# Shaping a minibinder against KaiB

The surface this binder covers has two parts: the edge of a β-strand, where backbone groups are available for hydrogen bonding, and a neighboring helix that mixes hydrophobic and charged side chains. It belongs to KaiB, a bacterial circadian clock protein.

Target sequence: MRLFVAGTAPRSLRVVESLRRICESHIAGRYELEIVDIYQQPDLADRDGILAAPTLLKVFPYPERRISGDLLDEGLILRGLQIDPTAEAR

Starting binder, 65 residues: QSSIRYNIRITKKQIKDLIKELKKAIKKGDKSISPELQFLARAALQQSGSSRDIRKLSSLFKKFQ

A model of the two together, with the target as the first chain:
């Protein structure tokens, strides 16, 4: 997964920490997450077609998923990722 | 197994400020630090492995883990 953020503003930092806690609670040991600042890495954001931040890009397993909106909303994150937690547990 | 890659550069000034904030939190007796400090500390600890400031940051950050 890649989480794209816009700088290190407090809201961006809360999103990162919230996502980390969700992943540790639901899919610990079963994920890789890259945190990307679109201001420092504009070419990486452009390569992945990121037009707004914050955006969570799930690249594996296929298909690719893009989750945007209020990423502090745990339900939004869980719905966007729900395939991974239940599939891996078995 | 899980890994988080912080593809964000944290400056030397930010690292020194982090150290100050963690020392302050320890003196206050806090058991946790803000999400902002959590992020910055994790990012900084990943980008540099051997500086004196990074080693001090690592030692201080362990107190909140």
């Amino acid at each position: 997964m890649r989480l794209f953020v816009a700088g290190t503003a407090p809201r961006s930092l809360r999103v990162v920490e919230s996502l980390r806690r969700i992943c540790e609670s639901h899919i610990a040991g079963r994920y890789e997450l890259e945190i990307v600042d679109i201001y420092q890495q504009p070419d990486l954001a452009d390569r992945d077609g990121i037009l707004a931040a914050p955006t969570l890009l799930k690249v594996f397993p296929y298909p690719e998923r893009r989750i945007s909106g209020d990423l502090l909303d745990e339900g939004l994150i869980l719905r966007g990722l729900q395939i991974d937690p239940t599939a891996e547990a078995r | 197994q899980s890994s988080i890659r912080y593809n964000i550069r944290i400056t030397k000034k930010q690292i020194k400020d982090l150290i100050k904030e963690l020392k302050k939190a320890i003196k206050k007796g806090d058991k946790s630090i803000s999400p902002e400090l959590q992020f910055l500390a994790r990012a900084a600890l990943q980008q540099s492995g051997s500086s004196r400031d990074i080693r001090k940051l690592s030692s201080l950050f362990k107190k909140f883990q």

The binder lays a short strand alongside KaiB's Leu33 to Ile35, while the second of its three helices meets the target helix between Pro10 and Arg20. All structures here are computed models, and every binding outcome is a prediction drawn from them rather than a measurement. Each round mutates the parent sequence, meaning the best design so far, and is compared with it. Mutations carry forward only when they improve on that parent.

## The paired strand and its surroundings

What happens with S3I/E36R? The variant underperforms in silico. In the parent, binder Ser3 forms backbone hydrogen bonds with KaiB's Tyr31 and Leu33, and binder Glu36 rests against the target's Pro10 and Leu13. The mutant cannot be placed reliably, so its contacts are unknown. A positive charge near KaiB's Arg14 could be a liability, but either mutation may be responsible.

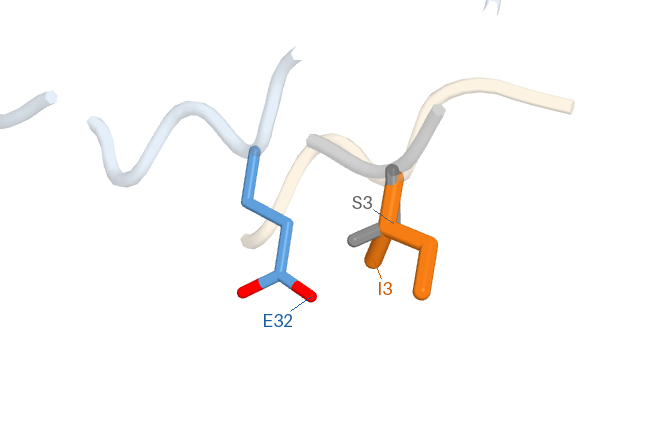
S3I is shown near KaiB's Glu32, with the old side chain in gray, the new one in orange and the target in blue. Only one of the repeated predictions is pictured each time, with dashes for its possible hydrogen bonds; a bond that most other predictions lack is treated as absent in the text.

How does I4V/D30K/S59K fare? Predicted affinity stays about level. Binder Val4, a carbon shorter than isoleucine, still touches KaiB's Arg20, Leu33 and Ile35 but no longer reaches Tyr31. Nearby, binder Ser2 loses its contacts, Ser3 trades its hydrogen bond to target Tyr31 for packing, and Ile8 gains contact with target Ile35. Neither new lysine engages KaiB.

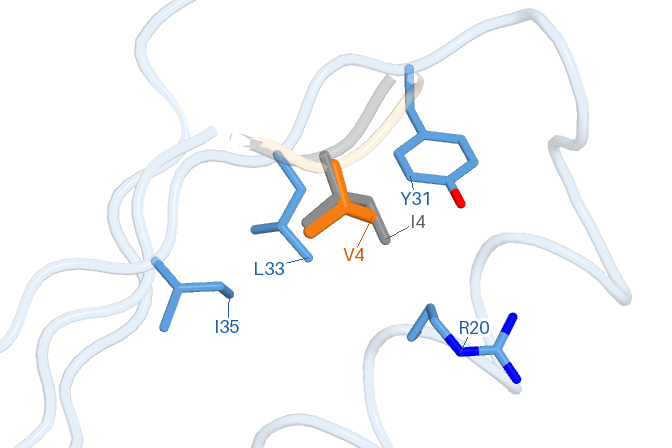
I4V is shown with KaiB's Arg20, Tyr31, Leu33 and Ile35.

Does S50D/K63L make a difference? The pair is predicted to be harmless, with no gain. These binder positions, in a loop and the third helix, make no lasting target contact before or after. Elsewhere, the binder's Ile4, Pro35 and Gln38 lose touch with KaiB's Tyr31, Arg14 and Glu17, respectively, apparently at little cost.

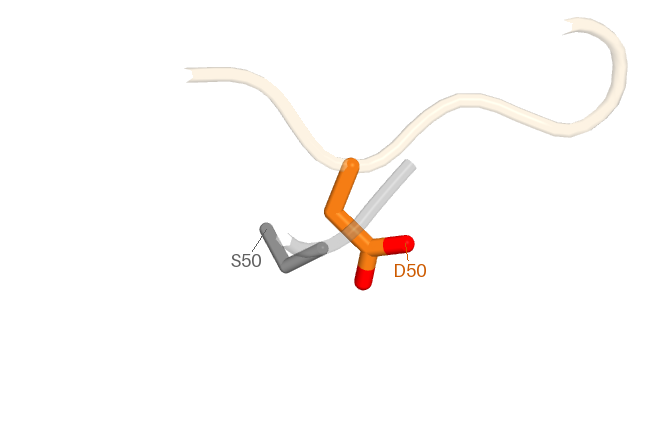
S50D is shown, with no target residue close enough to draw.

What about Y6F/E36K? This combination is computed to be unfavorable. Binder Tyr6 lies against KaiB's Ile35 in the parent, and phenylalanine keeps its ring while dropping the hydroxyl. Lysine reverses the charge at binder position 36, chemically the larger disturbance. With no dependable model of the mutant complex, however, the two effects cannot be separated.

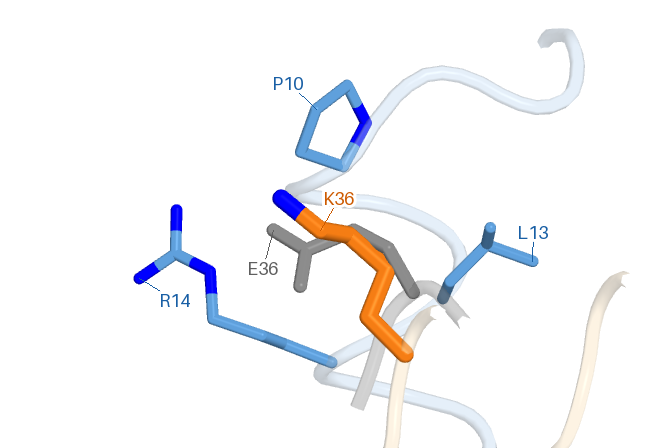
E36K appears beside KaiB's Pro10, Leu13 and Arg14.

Where does S3N/I4V/S51K leave the design? It performs much like the parent sequence in silico. Binder Asn3 keeps the backbone pairing with KaiB's Leu33 and both touches and hydrogen-bonds to Tyr31. Binder Val4 again meets the target's Arg20, Leu33 and Ile35, while Ser2 loses its contacts and Lys51 makes none. The preserved strand pairing may explain the tolerance.

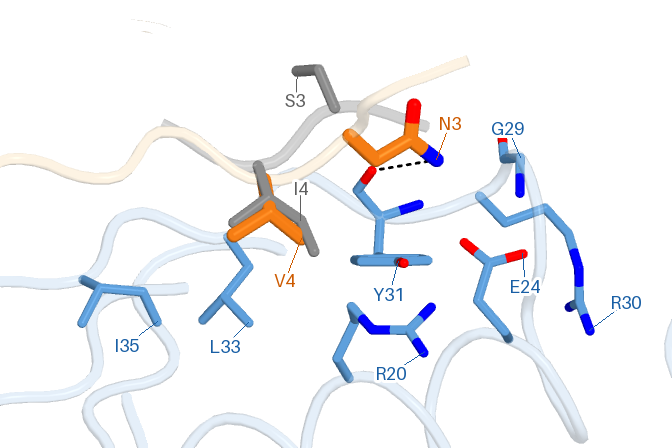
S3N/I4V is shown with KaiB's Arg20, Glu24, Tyr31, Leu33 and Ile35 among its neighbors.

## The helices and the strand beside them

What follows from I8M/P35W/E36M? Predicted affinity falls. The parent's Ile8 touches KaiB's Asp37, and its Pro35 sits against the target's Arg14 and Glu17. Tryptophan puts a bulky ring in that compact proline's place, while methionine removes the neighboring negative charge. Either could disturb the meeting of the helices, but the mutant's placement is too uncertain to single out any mutation.

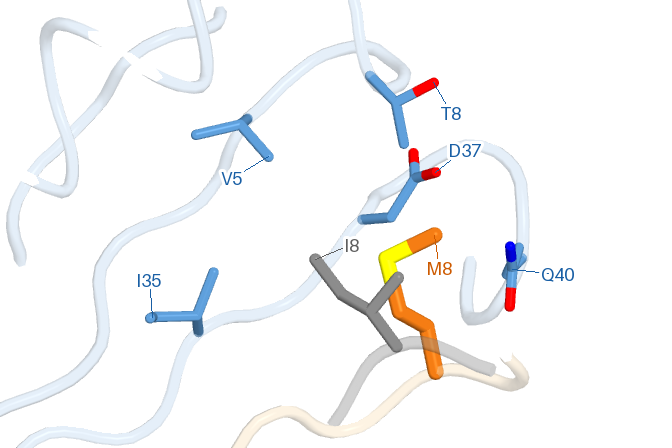
I8M is shown with KaiB's Val5, Thr8, Ile35, Asp37 and Gln40.

Does D17S/S50D/I54L shift the prediction? The set is computed to be neutral. These positions in the binder's first helix, a loop and the third helix have no steady contact with KaiB in either version. The backbone hydrogen bond between binder Ser3 and target Tyr31 disappears, again suggesting that this end of the pairing has some slack.

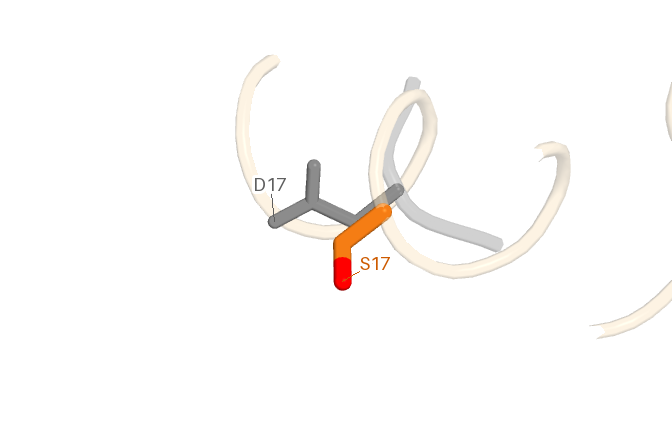
D17S is shown, with no KaiB residue within drawing range.

And what of two charge reversals, D17K/D30K? Predicted affinity hardly moves. Neither the binder's aspartates nor the lysines replacing them engage the target, although binder Pro35 loses contact with KaiB's Arg14 and binder Gln38 with Glu17. Added positive charge seems acceptable at these sites outside the interface.

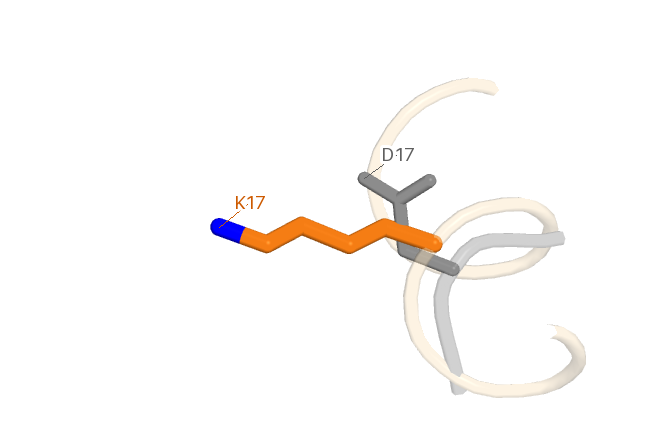
D17K appears with no target residue near enough to include.

How does R5T/E36W/Q38K compare? It underperforms the parent sequence in silico. Binder Arg5 normally pairs through its backbone with KaiB's Leu33 and Ile35 and forms a salt bridge with Glu34. Threonine suits a strand but cannot supply that charge. The binder also exchanges Glu36 for a large aromatic and alters Gln38, which touches target Glu17. No reliable complex emerges to show which change matters.

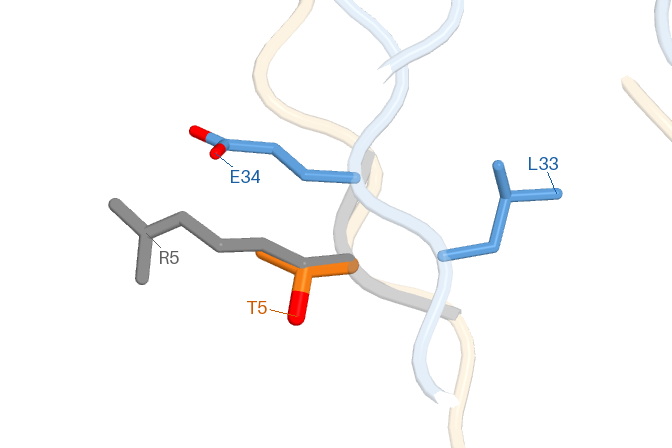
R5T is shown beside KaiB's Leu33 and Glu34.

What does Y6R/E36D do? It is predicted to be harmful, and the binder's position becomes uncertain. Arginine replaces the aromatic ring that lay against KaiB's Ile35. Aspartate preserves the charge at binder position 36 but shortens its reach toward the target's Pro10 and Leu13. Charge alone may be insufficient there, or the strand mutation may account for the loss.

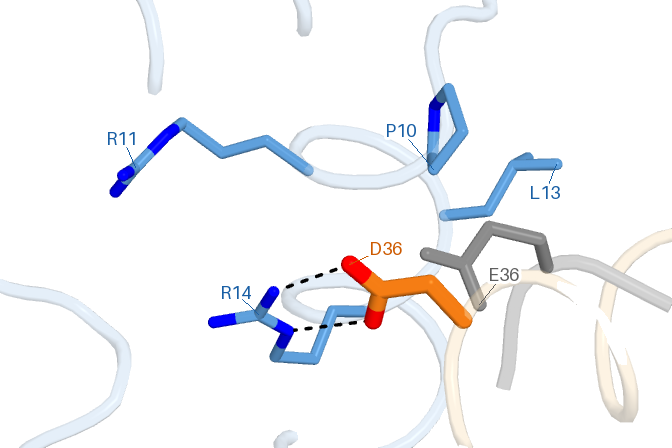
E36D is shown with KaiB's Pro10, Arg11, Leu13 and Arg14.

How does the interface respond to S3K/Q38K? The result is a tie in silico. Binder Lys3 retains the hydrogen bonds to KaiB's Tyr31 and Leu33, which use the backbone and so need no serine. Binder Lys38 only grazes the target's Glu17, against which glutamine rested. Putting opposite charges near each other does not guarantee a salt bridge.

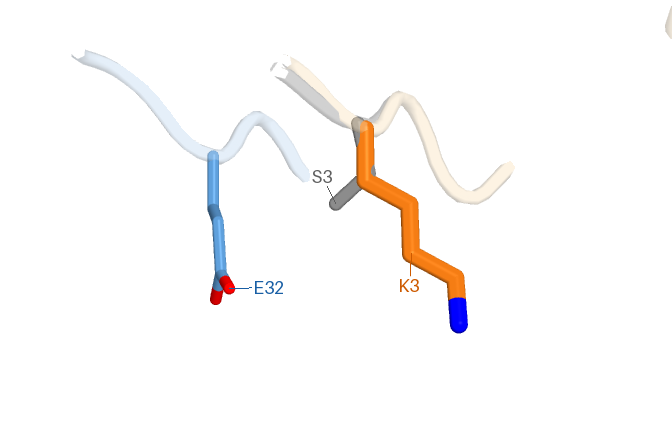
S3K appears next to KaiB's Glu32.

## The strand and its flanking loops

What comes of Y6S/R9I/P35V? The trio is computed to be unfavorable. Serine removes the binder's ring beside KaiB's Ile35, and valine replaces the proline facing the target's Arg14 and Glu17. Binder Arg9 bonds to target Gln40 through its backbone, which isoleucine could in principle also do. Lost packing is a plausible cause, but there is no trustworthy mutant complex to confirm it.

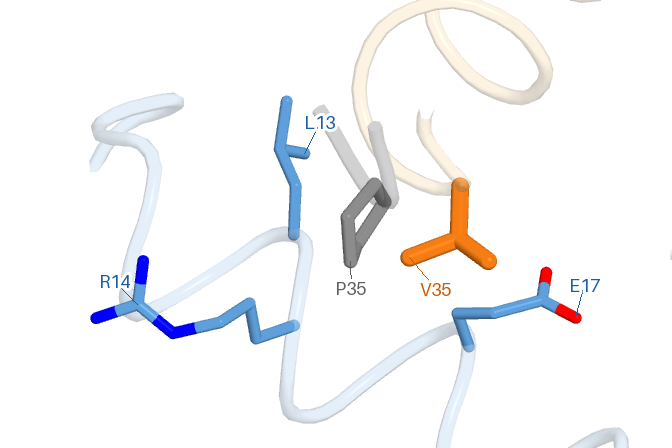
P35V is shown with KaiB's Leu13, Arg14 and Glu17.

What is the effect of S3P/L18A? The variant outperforms in silico and becomes the parent sequence. Binder Pro3 lies against KaiB's Tyr31 and keeps the backbone bond to Leu33. Proline has no amide hydrogen, and the bond to Tyr31 goes, as do binder Ser2's contacts and Ile4's contact with that tyrosine. Binder Ala18 does not engage the target, but Gln14 in the same helix gains a hydrogen bond to KaiB's Thr8. Proline may stiffen the entry to the strand, or alanine may let the helix settle differently; neither is tested alone.

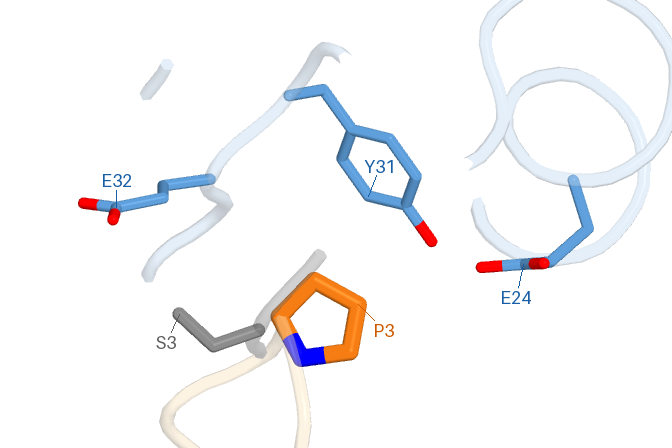
S3P is shown near KaiB's Glu24, Tyr31 and Glu32.

On this background, how does N7I/I8M/E36D fare? Predicted affinity falls sharply, and the binder cannot be positioned with confidence. Isoleucine cannot reproduce the side-chain hydrogen bond from binder Asn7 to KaiB's Glu34, and methionine reshapes a residue touching the target's Ile35 and Asp37. In this parent, binder Glu36 also forms a salt bridge with target Arg14, which the shorter aspartate might struggle to maintain.

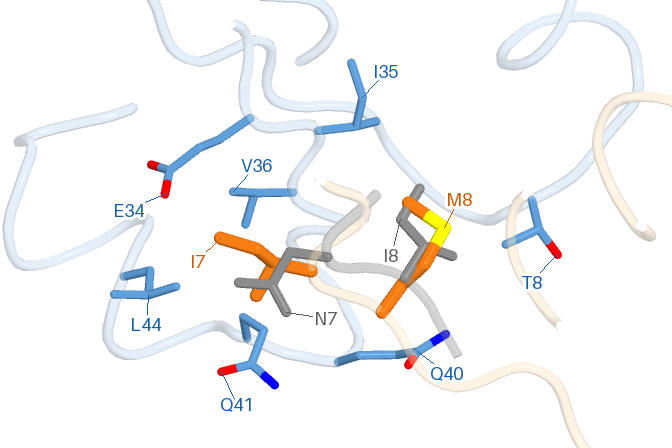
N7I/I8M is shown among KaiB residues including Thr8, Glu34, Ile35 and Gln41.

What happens with P3V/I4Y/R9N? The set is predicted to be very harmful. The binder gives up its proline beside KaiB's Tyr31 and changes the residue whose backbone bonds to Gln40. Tyrosine may also be too large for binder position 4, where isoleucine and valine both fit against the target's Arg20, Leu33 and Ile35. Crowding remains a guess, since the mutant finds no convincing arrangement.

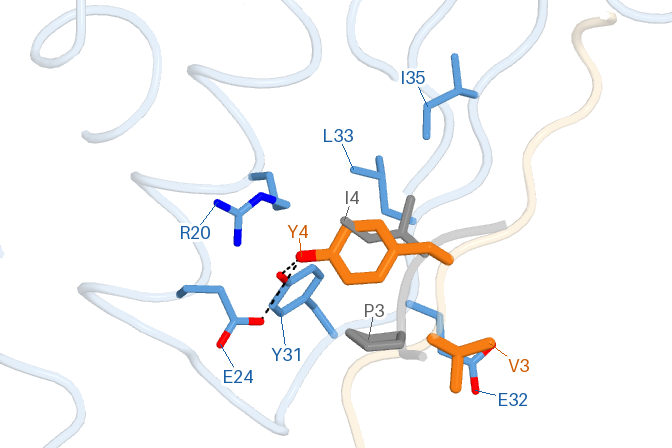
P3V/I4Y appears with KaiB's Arg20, Glu24, Tyr31, Glu32, Leu33 and Ile35.

Where does R9K/A44G/K63Y lead? Predicted affinity rises greatly, and all three mutations join the parent sequence. Binder Lys9 makes the same backbone hydrogen bond to KaiB's Gln40 that arginine did. Positions 44 and 63, in the binder's second and third helices, have no lasting target contact before or after. The contacts do not explain this gain, and no single mutation can be credited.

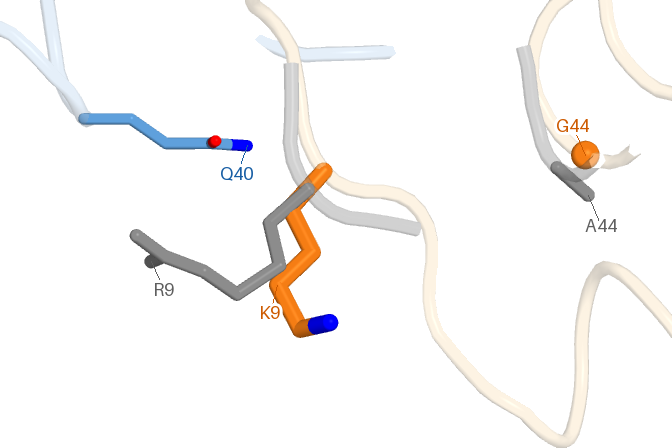
R9K/A44G is shown with KaiB's Gln40.

## In and around the helix contact

What does Q14M/P35Y/R42E bring? It underperforms badly in silico. Binder Glu42 turns a like-charge encounter with KaiB's Arg20 into a salt bridge, and Tyr35 adds contact with target Leu13. However, binder Met14 cannot keep the hydrogen bond to target Thr8, Glu36 loses its packing and salt bridge with target Arg14, and Gln38 leaves target Glu17. These losses appear to outweigh the attractive new charge pair.

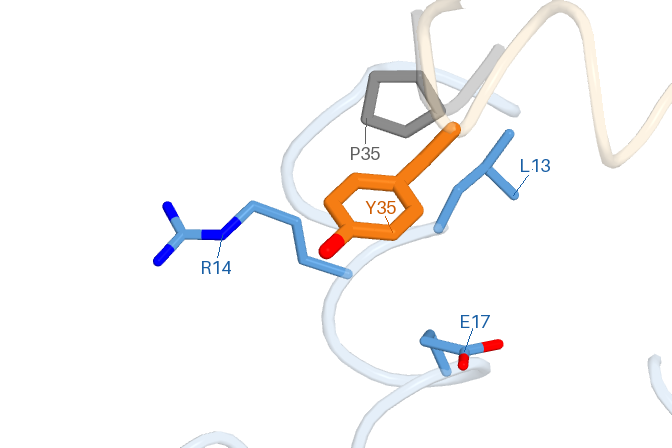
P35Y is shown with KaiB's Leu13, Arg14 and Glu17, the old binder overlaid on the new placement.

Does D17T/I54K alter the picture? It is predicted to be harmless but offers no advantage, so the parent sequence stays. Neither binder position holds a contact with KaiB before or after, consistent with the earlier tolerance at both helical sites.

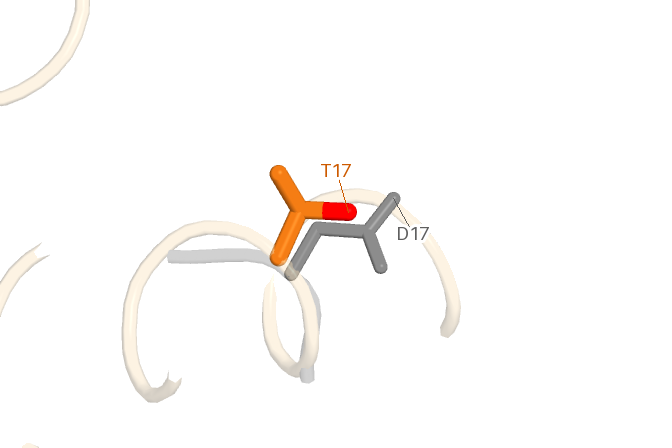
D17T is shown, with no target residue close enough to appear.

How does E36M/F39L turn out? The pair is computed to be strongly unfavorable. Binder Met36 touches KaiB's Leu13, Arg14 and Glu17 but gives up Pro10 and the salt bridge. Binder Leu39 still meets the target's Leu13 and Val16, with a smaller, nonaromatic side chain. The binder's Pro35 and Gln38 also slip from target Arg14 and Glu17, and new contacts with KaiB's Val36 and the Thr8 backbone evidently do not compensate. The lost charge, the lost ring or both could be responsible.

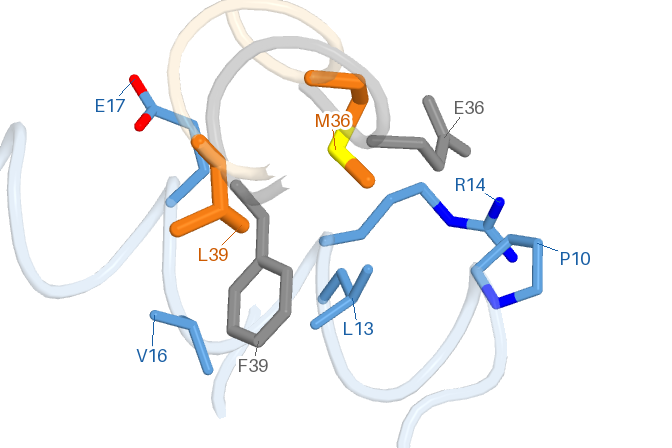
E36M/F39L is shown with KaiB's Pro10, Leu13, Arg14, Val16 and Glu17.

## The interface as a whole

The best design carries S3P/R9K/L18A/A44G/K63Y. It far outperforms the starting binder in silico, although its interface is modeled with only moderate confidence.

Final sequence: QSPIRYNIKITKKQIKDAIKELKKAIKKGDKSISPELQFLARAGLQQSGSSRDIRKLSSLFKYFQ

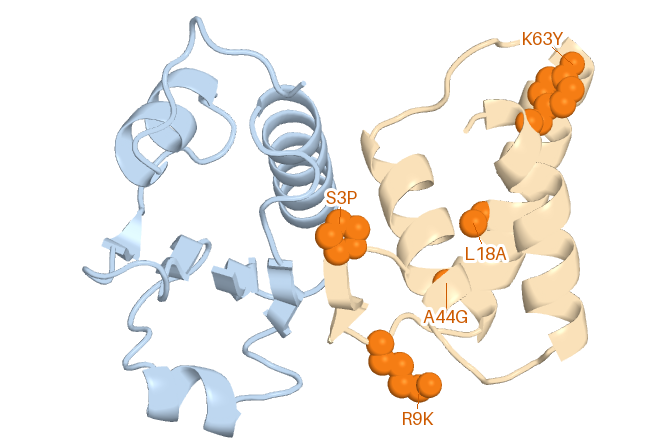
The whole final complex shows KaiB in pale blue and the binder in pale orange, with side chains that differ from the start as orange spheres.

Along KaiB's strand edge, the predictions favor a binder whose positions 3, 5 and 7 pair through the backbone with target Leu33 and Ile35. Binder position 3 accepts several side chains, with proline in the best design, while position 4 suits a branched hydrophobe such as isoleucine or valine. The binder's Arg5 and Asn7 complement target Glu34, and its Tyr6 and Ile8 cover Ile35. Beyond the strand, binder Lys9 bonds through its backbone to target Gln40, and polar Gln14 reaches Thr8.

Against KaiB's helix, they favor a compact Pro35, an aromatic Phe39 over target Leu13 and Val16, a hydrophobic Leu40 beside Leu13, and Glu36 paired with target Arg14. Every variant replacing binder Tyr6, Pro35 or Glu36 underperforms in silico, though always with other mutations present. The predictions therefore argue against replacing those residues, adding bulk at binder position 4, or accepting a new salt bridge at the expense of established contacts.